The target was a site-specific integrase from Bacillaceae.

Target sequence: MISSKKYWQSTHETIPAQTKMILNEYLLSLKMENKAVATIIKYRWILEKFLSECTTPLEKLTSNDVRRWLDEFSARRKPKTVDLVLATLSSFFYFCLDEEYMETTVMKKRWKPKIPQALPKYLDEFEYVRVKRTAE

Starting binder sequence: DDDEEKKIKKIIYILFIRLMMILSDMLDSGSLSDEEYDIYEDLFEEIMDIADEEFDEDEIEDEDEDEQ

Computed backbone of the complex, before any changes:
Amino acid sequence: MISSKKYWQSTHETIPAQTKMILNEYLLSLKMENKAVATIIKYRWILEKFLSECTTPLEKLTSNDVRRWLDEFSARRKPKTVDLVLATLSSFFYFCLDEEYMETTVMKKRWKPKIPQALPKYLDEFEYVRVKRTAE
Amino acid sequence: DDDEEKKIKKIIYILFIRLMMILSDMLDSGSLSDEEYDIYEDLFEEIMDIADEEFDEDEIEDEDEDEQ
């Protein structure tokens, strides 16, 4: 009939088959939790970019690998998109930990600061340094 | 006036979601050249940004749930 492809299913060509299977388990879990259609589509898009661009296997993935990709992806994007990416990666990596596809967390709590908006465009070098030192 | 505006916004929101689905499927297809991929991805991001800025998902979804 129409394509059998579902919005909670990735068929991205360059993602390795084993990793794509894990991604599709995660996306199905979102569908089963009744997440909004728009949320699933946005999460799928972000995860497809991450998993196709950061090719380190999940069992070898480090926080440095994630931070490097995150910094590059976020460079010219809106704060709301950066927040979306952080939420998406955190949710996906938690799923991977819970399902034992990963042994350790690769997300850092400090990547989600208490500044809720305008962080990338509002921070200058002075304010960024001050926020970090206050947290110490 | 308010009721008619809400109906129009809902229709437009559904069209945006369908466009995001279509573009997402095209990005996954493996049939796009590098140039086409960049164009369709830029369009997907723009549609996503507009949808996030112009619509409140909670507001729209709640009104749909009232239907029998």
């Amino acid at each position: 009939m129409i394509s059998s492809k579902k919005y909670w299913q990735s068929t991205h060509e360059t993602i390795p088959a084993q990793t794509k299977m894990i991604l599709n388990e995660y996306l199905l879990s979102l569908k089963m939790e009744n997440k909004a259609v728009a949320t699933i589509i946005k999460y799928r898009w972000i995860l497809e970019k991450f998993l196709s661009e950061c090719t380190t296997p999940l069992e070898k993935l480090t926080s440095n690998d994630v931070r490097r990709w995150l910094d590059e992806f976020s460079a010219r994007r809106k704060p709301k998109t950066v927040d979306l990416v952080l939420a998406t990666l955190s949710s996906f990596f938690y799923f991977c930990l819970d399902e034992e596809y990963m042994e350790t967390t690769v997300m850092k709590k400090r990547w989600k600061p208490k500044i809720p908006q305008a962080l990338p465009k509002y921070l200058d070098e002075f304010e960024y340094v001050r926020v970090k030192r206050t947290a110490e | 006036d308010d009721d008619e505006e809400k109906k129009i916004k809902k229709i437009i929101y559904i069209l945006f979601i369908r466009l995001m689905m279509i573009l997402s499927d095209m990005l996954d297809s493996g049939s796009l050249s590098d140039e086409e991929y960049d164009i369709y991805e830029d369009l997907f991001e723009e549609i996503m940004d507009i949808a996030d800025e112009e619509f409140d998902e909670d507001e729209i979804e709640d009104e749909d749930e009232d239907e029998q």

All structures and binding effects were predicted from modelled interfaces rather than measured.

The first trial, D3S/D28Q, was predicted to leave the interaction essentially unchanged. Binder position 3 made no lasting contact. In the first helix, Asp28 had formed a salt bridge with target Arg44 but lay near the negative target Glu48. Gln28 shed both the attraction and the repulsion, which may have offset each other. The starting design remained the reference, the best design so far.

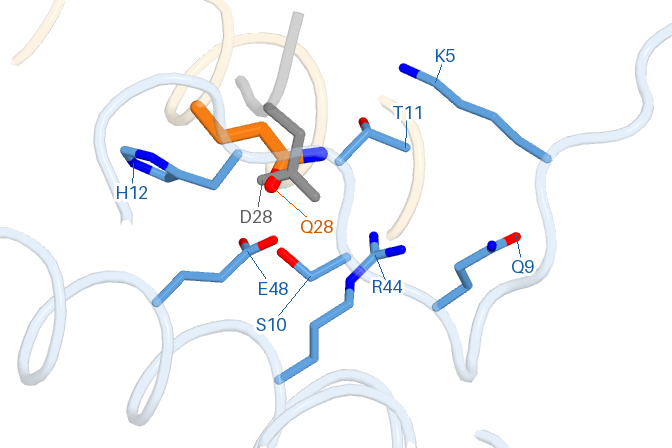
D28Q (old side chain gray, new orange) with target residues in blue, including His12, Arg44 and Glu48. In every panel, a dashed line is a polar contact in that particular model; the description keeps to bonds found in a majority of the models.

The modelled grip of the D25N/D52N variant loosened. Binder Asp25 in the first helix and Asp52 in the second had formed salt bridges with target Arg44 and Lys42, respectively, and both became neutral hydrogen bonds. Weaker charge pairing may have been responsible, although binder Glu57 took up a bridge to Lys42. The pair was discarded.

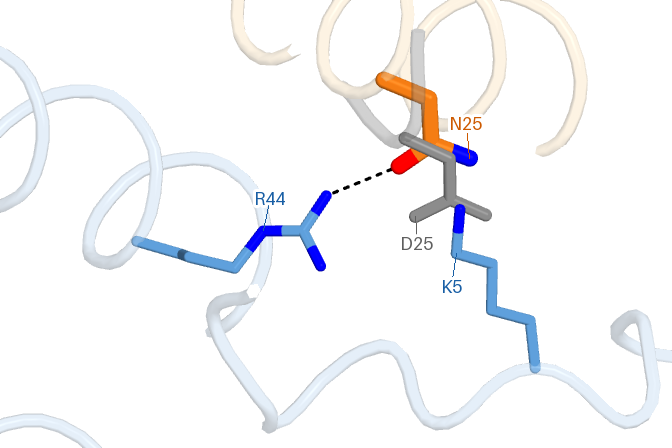
D25N with target Lys5 and Arg44.

The predicted affinity of I17V/E41N/D62E came out far ahead of the reference. In the binder's second helix, Asn41 gave up the glutamate's salt bridge to target Lys49 but kept a hydrogen bond to target Trp45 and now lay against it. The smaller Val17 only grazed target Ala38 and its neighbors, and position 62 remained unengaged. Elsewhere, binder Tyr37 and Asp49 gained hydrogen bonds to target His12 and Thr81. A better fit around Trp45 may have helped, but no substitution was isolated. This variant became the reference.

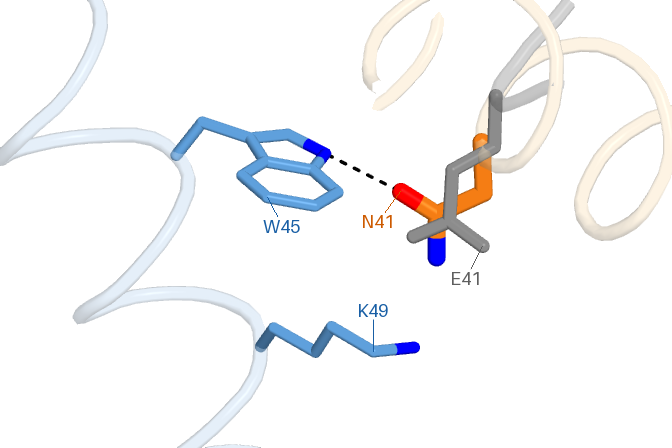
E41N with target Trp45 and Lys49.

With D28Q/Y37R, the binder was expected to bind more avidly. Gln28 traded the Arg44 salt bridge and Glu48 repulsion for hydrogen bonds to the target's Thr11 and Glu48 side chains, while the backbone of binder Gln28 and Gly30 bonded to target Glu13. Arg37 lost the tyrosine's hydrogen bond to target His12. An amide can donate hydrogen bonds where a carboxylate cannot, but D28Q had brought no gain in the first trial, so any benefit apparently depended on context. Both substitutions were carried forward.

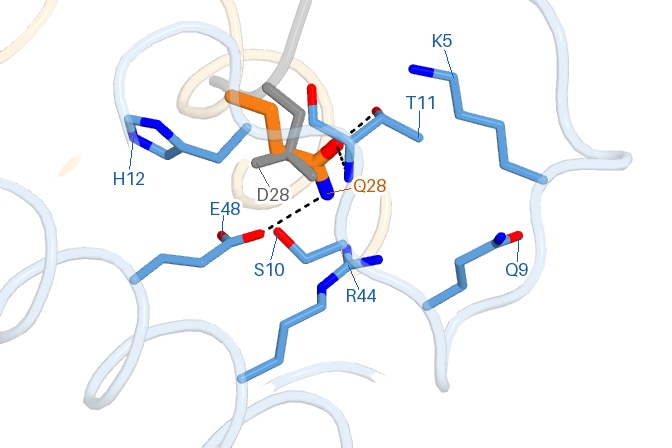
D28Q with target Thr11, His12, Arg44 and Glu48.

With V17S/E45F, the modelled complex seemed far more loosely bound, and no reliable binding geometry emerged. Binder Glu45 had rested against target Trp45 and paired with target Arg77. Phenylalanine added bulk and removed that charge, while Ser17 put a polar group near target Val37, Ala38 and Ile41. Either could have been disruptive, and neither was kept.

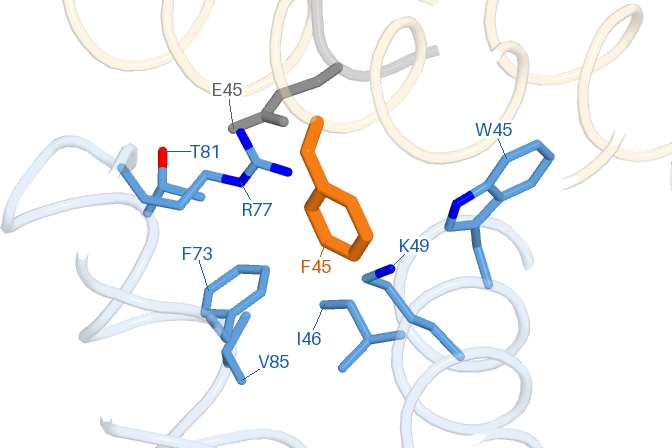
E45F with target Trp45, Lys49, Arg77 and Thr81.

D25N/E67F was predicted to strengthen the interaction. Asn25 again replaced the salt bridge to target Arg44 with a hydrogen bond. In the binder's tail, Phe67 covered target Val37, where glutamate had made no lasting contact. Binder Glu62 also bonded to the Val37 backbone, and binder Asp64 paired with target Lys31. Because D25N had earlier appeared in a poorer variant, hydrophobic anchoring of the tail was the likelier, though unproven, explanation. This variant became the reference.

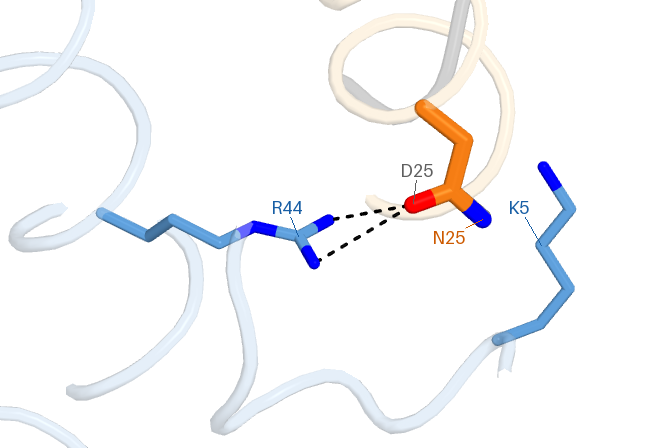
D25N with target Lys5 and Arg44.

The computed grip of S29D/Q68E neither tightened nor loosened appreciably. Asp29, in the loop after the binder's first helix, came near the like charge of target Glu13, and terminal Glu68 only brushed target Met1 and Ser3. Both positions seemed peripheral, and the reference was retained.

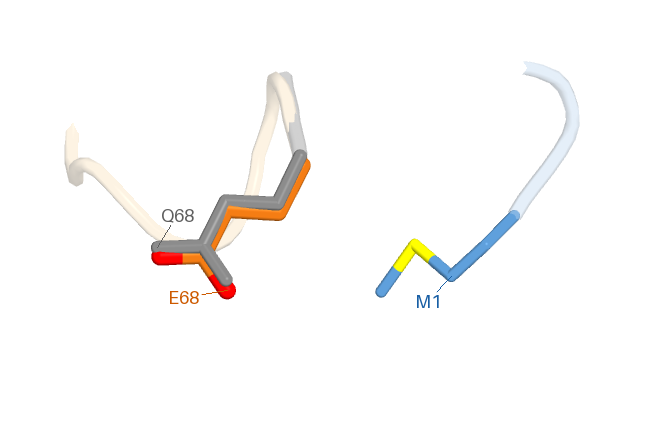
Q68E with target Met1.

The predicted affinity of D52N/D64E came out about even with the reference. Asn52 reduced the salt bridge with target Lys42 to a hydrogen bond and lost a backbone bond to target Lys80. The longer Glu64 kept its bridge to target Lys31 and also reached target Tyr7. These effects may have cancelled, and the pair was not adopted.

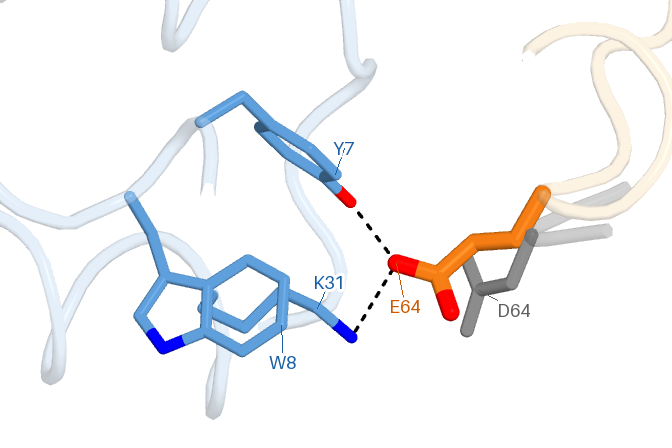
D64E with target Tyr7, Trp8 and Lys31.

With N25E/F44I/D52Q, the binder was expected to bind far less avidly. In the second helix, Phe44 had spanned target Ile41 and Trp45, whereas Ile44 reached only Trp45. The longer Glu25 and Gln52 failed to maintain the bonds to target Arg44 and Lys42. Binder Ser24 also lost its bond to Arg44, and the backbone bonds to target Glu13 disappeared, suggesting a broadly poorer fit. The variant was discarded.

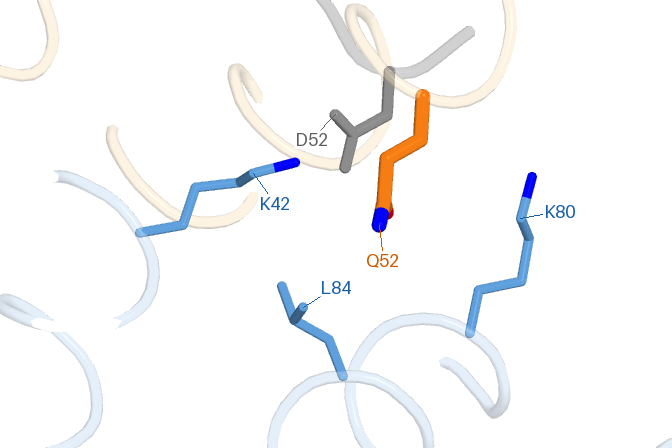
D52Q with target Lys42, Lys80 and Leu84.

With Q28L/S29Q/F44A, the modelled complex seemed much more loosely bound. Leu28 still lay against target Thr11 and His12, but its nonpolar side chain could not reproduce the glutamine's hydrogen bonds to Thr11 and Glu48. Ala44 lost contact with target Ile41, and Gln29 stayed marginal. The losses at binder positions 28 and 44 could each have contributed, and the reference stood.

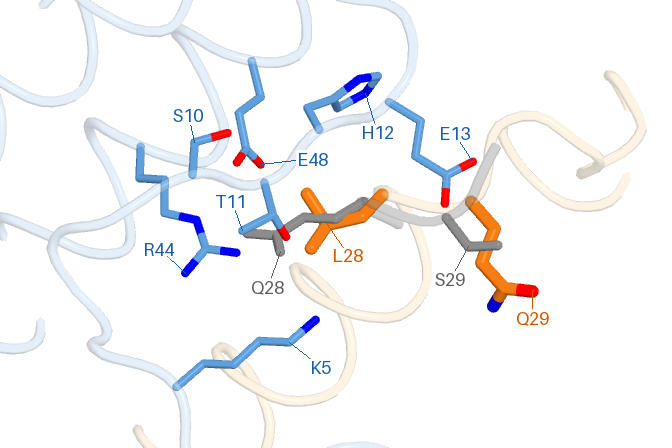
Q28L/S29Q with target Thr11, His12, Glu13 and Glu48.

L27V/F44K/E45K was predicted to weaken the interaction severely, with no dependable placement of the binder. Leu27 had only skimmed target His12 and Trp45. Lys44 put a charge where phenylalanine had met hydrophobic surface, and Lys45 reversed the charge facing target Arg77. Repulsion from this basic region was a plausible cause, and the variant was dropped.

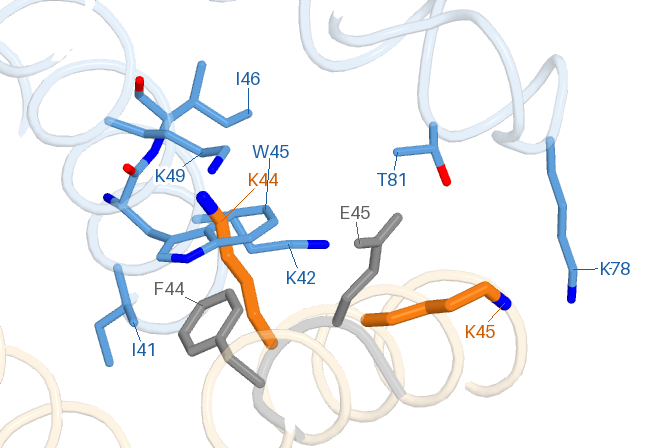
F44K/E45K laid onto the reference pose, with target Ile41, Lys42, Trp45, Lys49 and Lys78.

The modelled grip of R37H/E45L/E62A stayed about the same. Leu45 lost the salt bridge but preserved the side-chain packing with target Trp45 and Arg77. His37 made no persistent contact, and Ala62 relinquished target Val37. Neither glutamate therefore appeared essential, although the reference was unchanged.

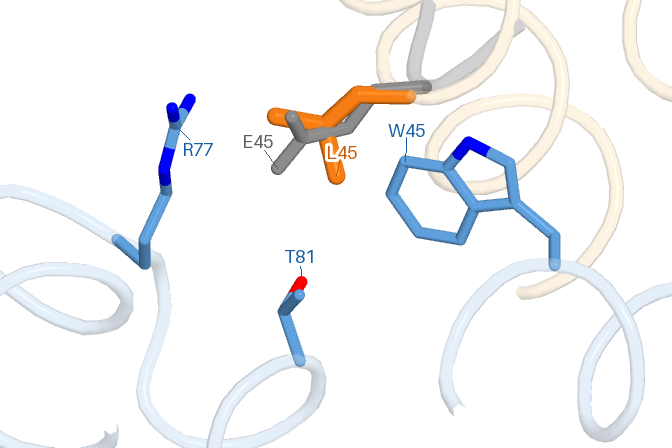
E45L with target Trp45, Arg77 and Thr81.

The predicted affinity of F44Q/E45I/F67W came out behind the reference. Ile45 kept the packing with target Trp45 and Arg77 without the salt bridge, and Trp67 still covered target Val37. Gln44, however, lost target Ile41, as isoleucine and alanine had. Hydrogen bonds from binder Ser24 to target Arg44 and from binder Gln28 to the target Thr11 backbone also vanished. Removal of Phe44 was the recurring suspect, and the variant was set aside.

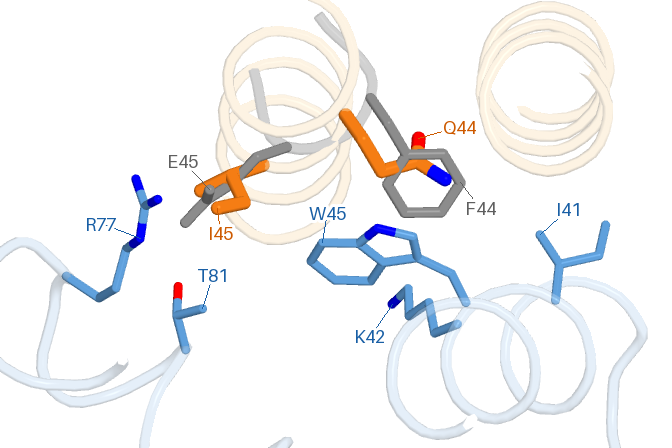
F44Q/E45I with target Ile41, Trp45 and Arg77.

With R37Y/E57Y/F67H, the binder was expected to bind less avidly. Tyr37 bonded to target Ser52, and Tyr57 exchanged a hydrogen bond with target Thr39 for packing against target Ala38 and Lys42. The more polar His67 left target Val37, and the tail bonds made by binder Glu62 and Asp64 were lost, although Glu61 moved onto Val37. This was consistent with Phe67 anchoring the tail. None of the substitutions was kept.

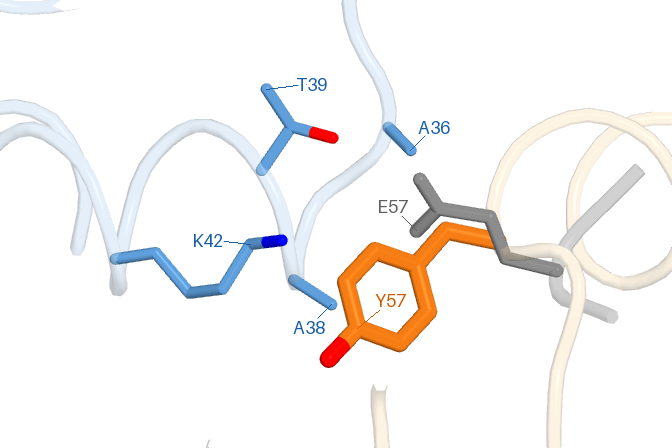
E57Y with target Ala38, Thr39 and Lys42.

With D52N/E57D, the modelled complex seemed about as tightly bound as the reference, which was retained. Asn52 hydrogen-bonded to target Lys42 and kept the backbone bond to target Lys80. Asp57, in the binder's tail, still bonded to target Thr39 and took over the salt bridge to Lys42.

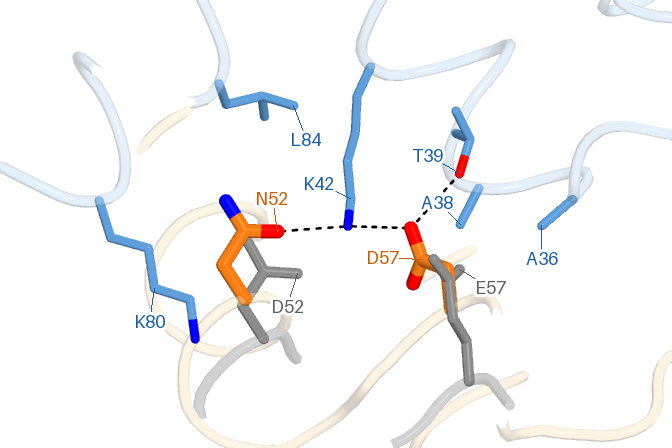
D52N/E57D with target Thr39, Lys42 and Lys80.

S29D/D52N was predicted to leave the interaction much as it was. Asp29 again sat near target Glu13, and Asn52 held target Lys42 and Lys80 through hydrogen bonds. No replacement salt bridge appeared, suggesting that the charge at binder position 52 was dispensable in this background. The reference stayed in place.

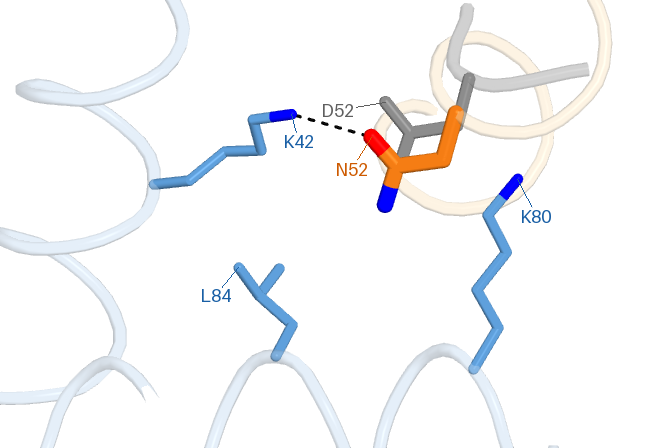
D52N with target Lys42, Lys80 and Leu84.

The computed grip of M21Q/E53Q showed no clear change. In the first helix, Gln21 kept the methionine's contact with target Ile41 but lost target Tyr7. Gln53 gave up a salt bridge to target Lys78, while binder Asp42 gained bridges to target Arg76 and Arg77, possibly in compensation. The pair was not adopted.

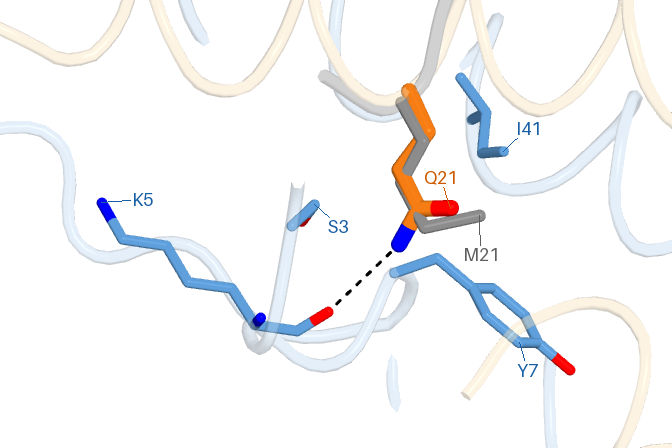
M21Q with target Lys5, Tyr7 and Ile41.

The best design came from the sixth trial and carried I17V/D25N/D28Q/Y37R/E41N/D62E/E67F. It was predicted to bind far better than the starting design, with a confidently modelled interface.

Final binder sequence: DDDEEKKIKKIIYILFVRLMMILSNMLQSGSLSDEERDIYNDLFEEIMDIADEEFDEDEIEEEDEDFQ

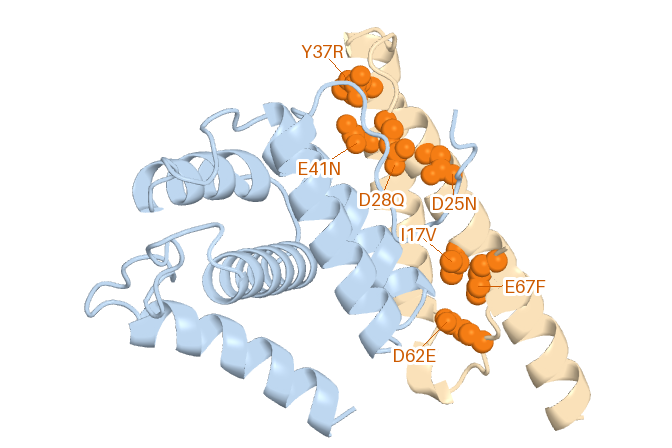
The final complex, with the target pale blue, the binder pale orange and side chains differing from the start as orange spheres.

Overall, the predictions favored hydrophobic coverage of target Ile41 and Trp45, chiefly by binder Phe44, with Met21 and the untested Met48 alongside. Every variant lacking Phe44 fared worse, although each carried other substitutions. They also favored a large aromatic side chain at binder position 67 against target Val37, and hydrogen-bonding groups around this core: Gln28 toward target Thr11 and Glu48, Asn41 toward target Trp45, and Ser24 and Asn25 toward target Arg44.

Several individual salt bridges appeared dispensable. Binder position 52, facing target Lys42, accepted aspartate or, in the final background, asparagine, and position 45, facing target Trp45 and Arg77, accepted glutamate or leucine. On the evidence of combined substitutions, the predictions argued against replacing Phe44, placing lysine or phenylalanine at 45, leucine at 28 or histidine at 67, and lengthening the side chains at 25 and 52.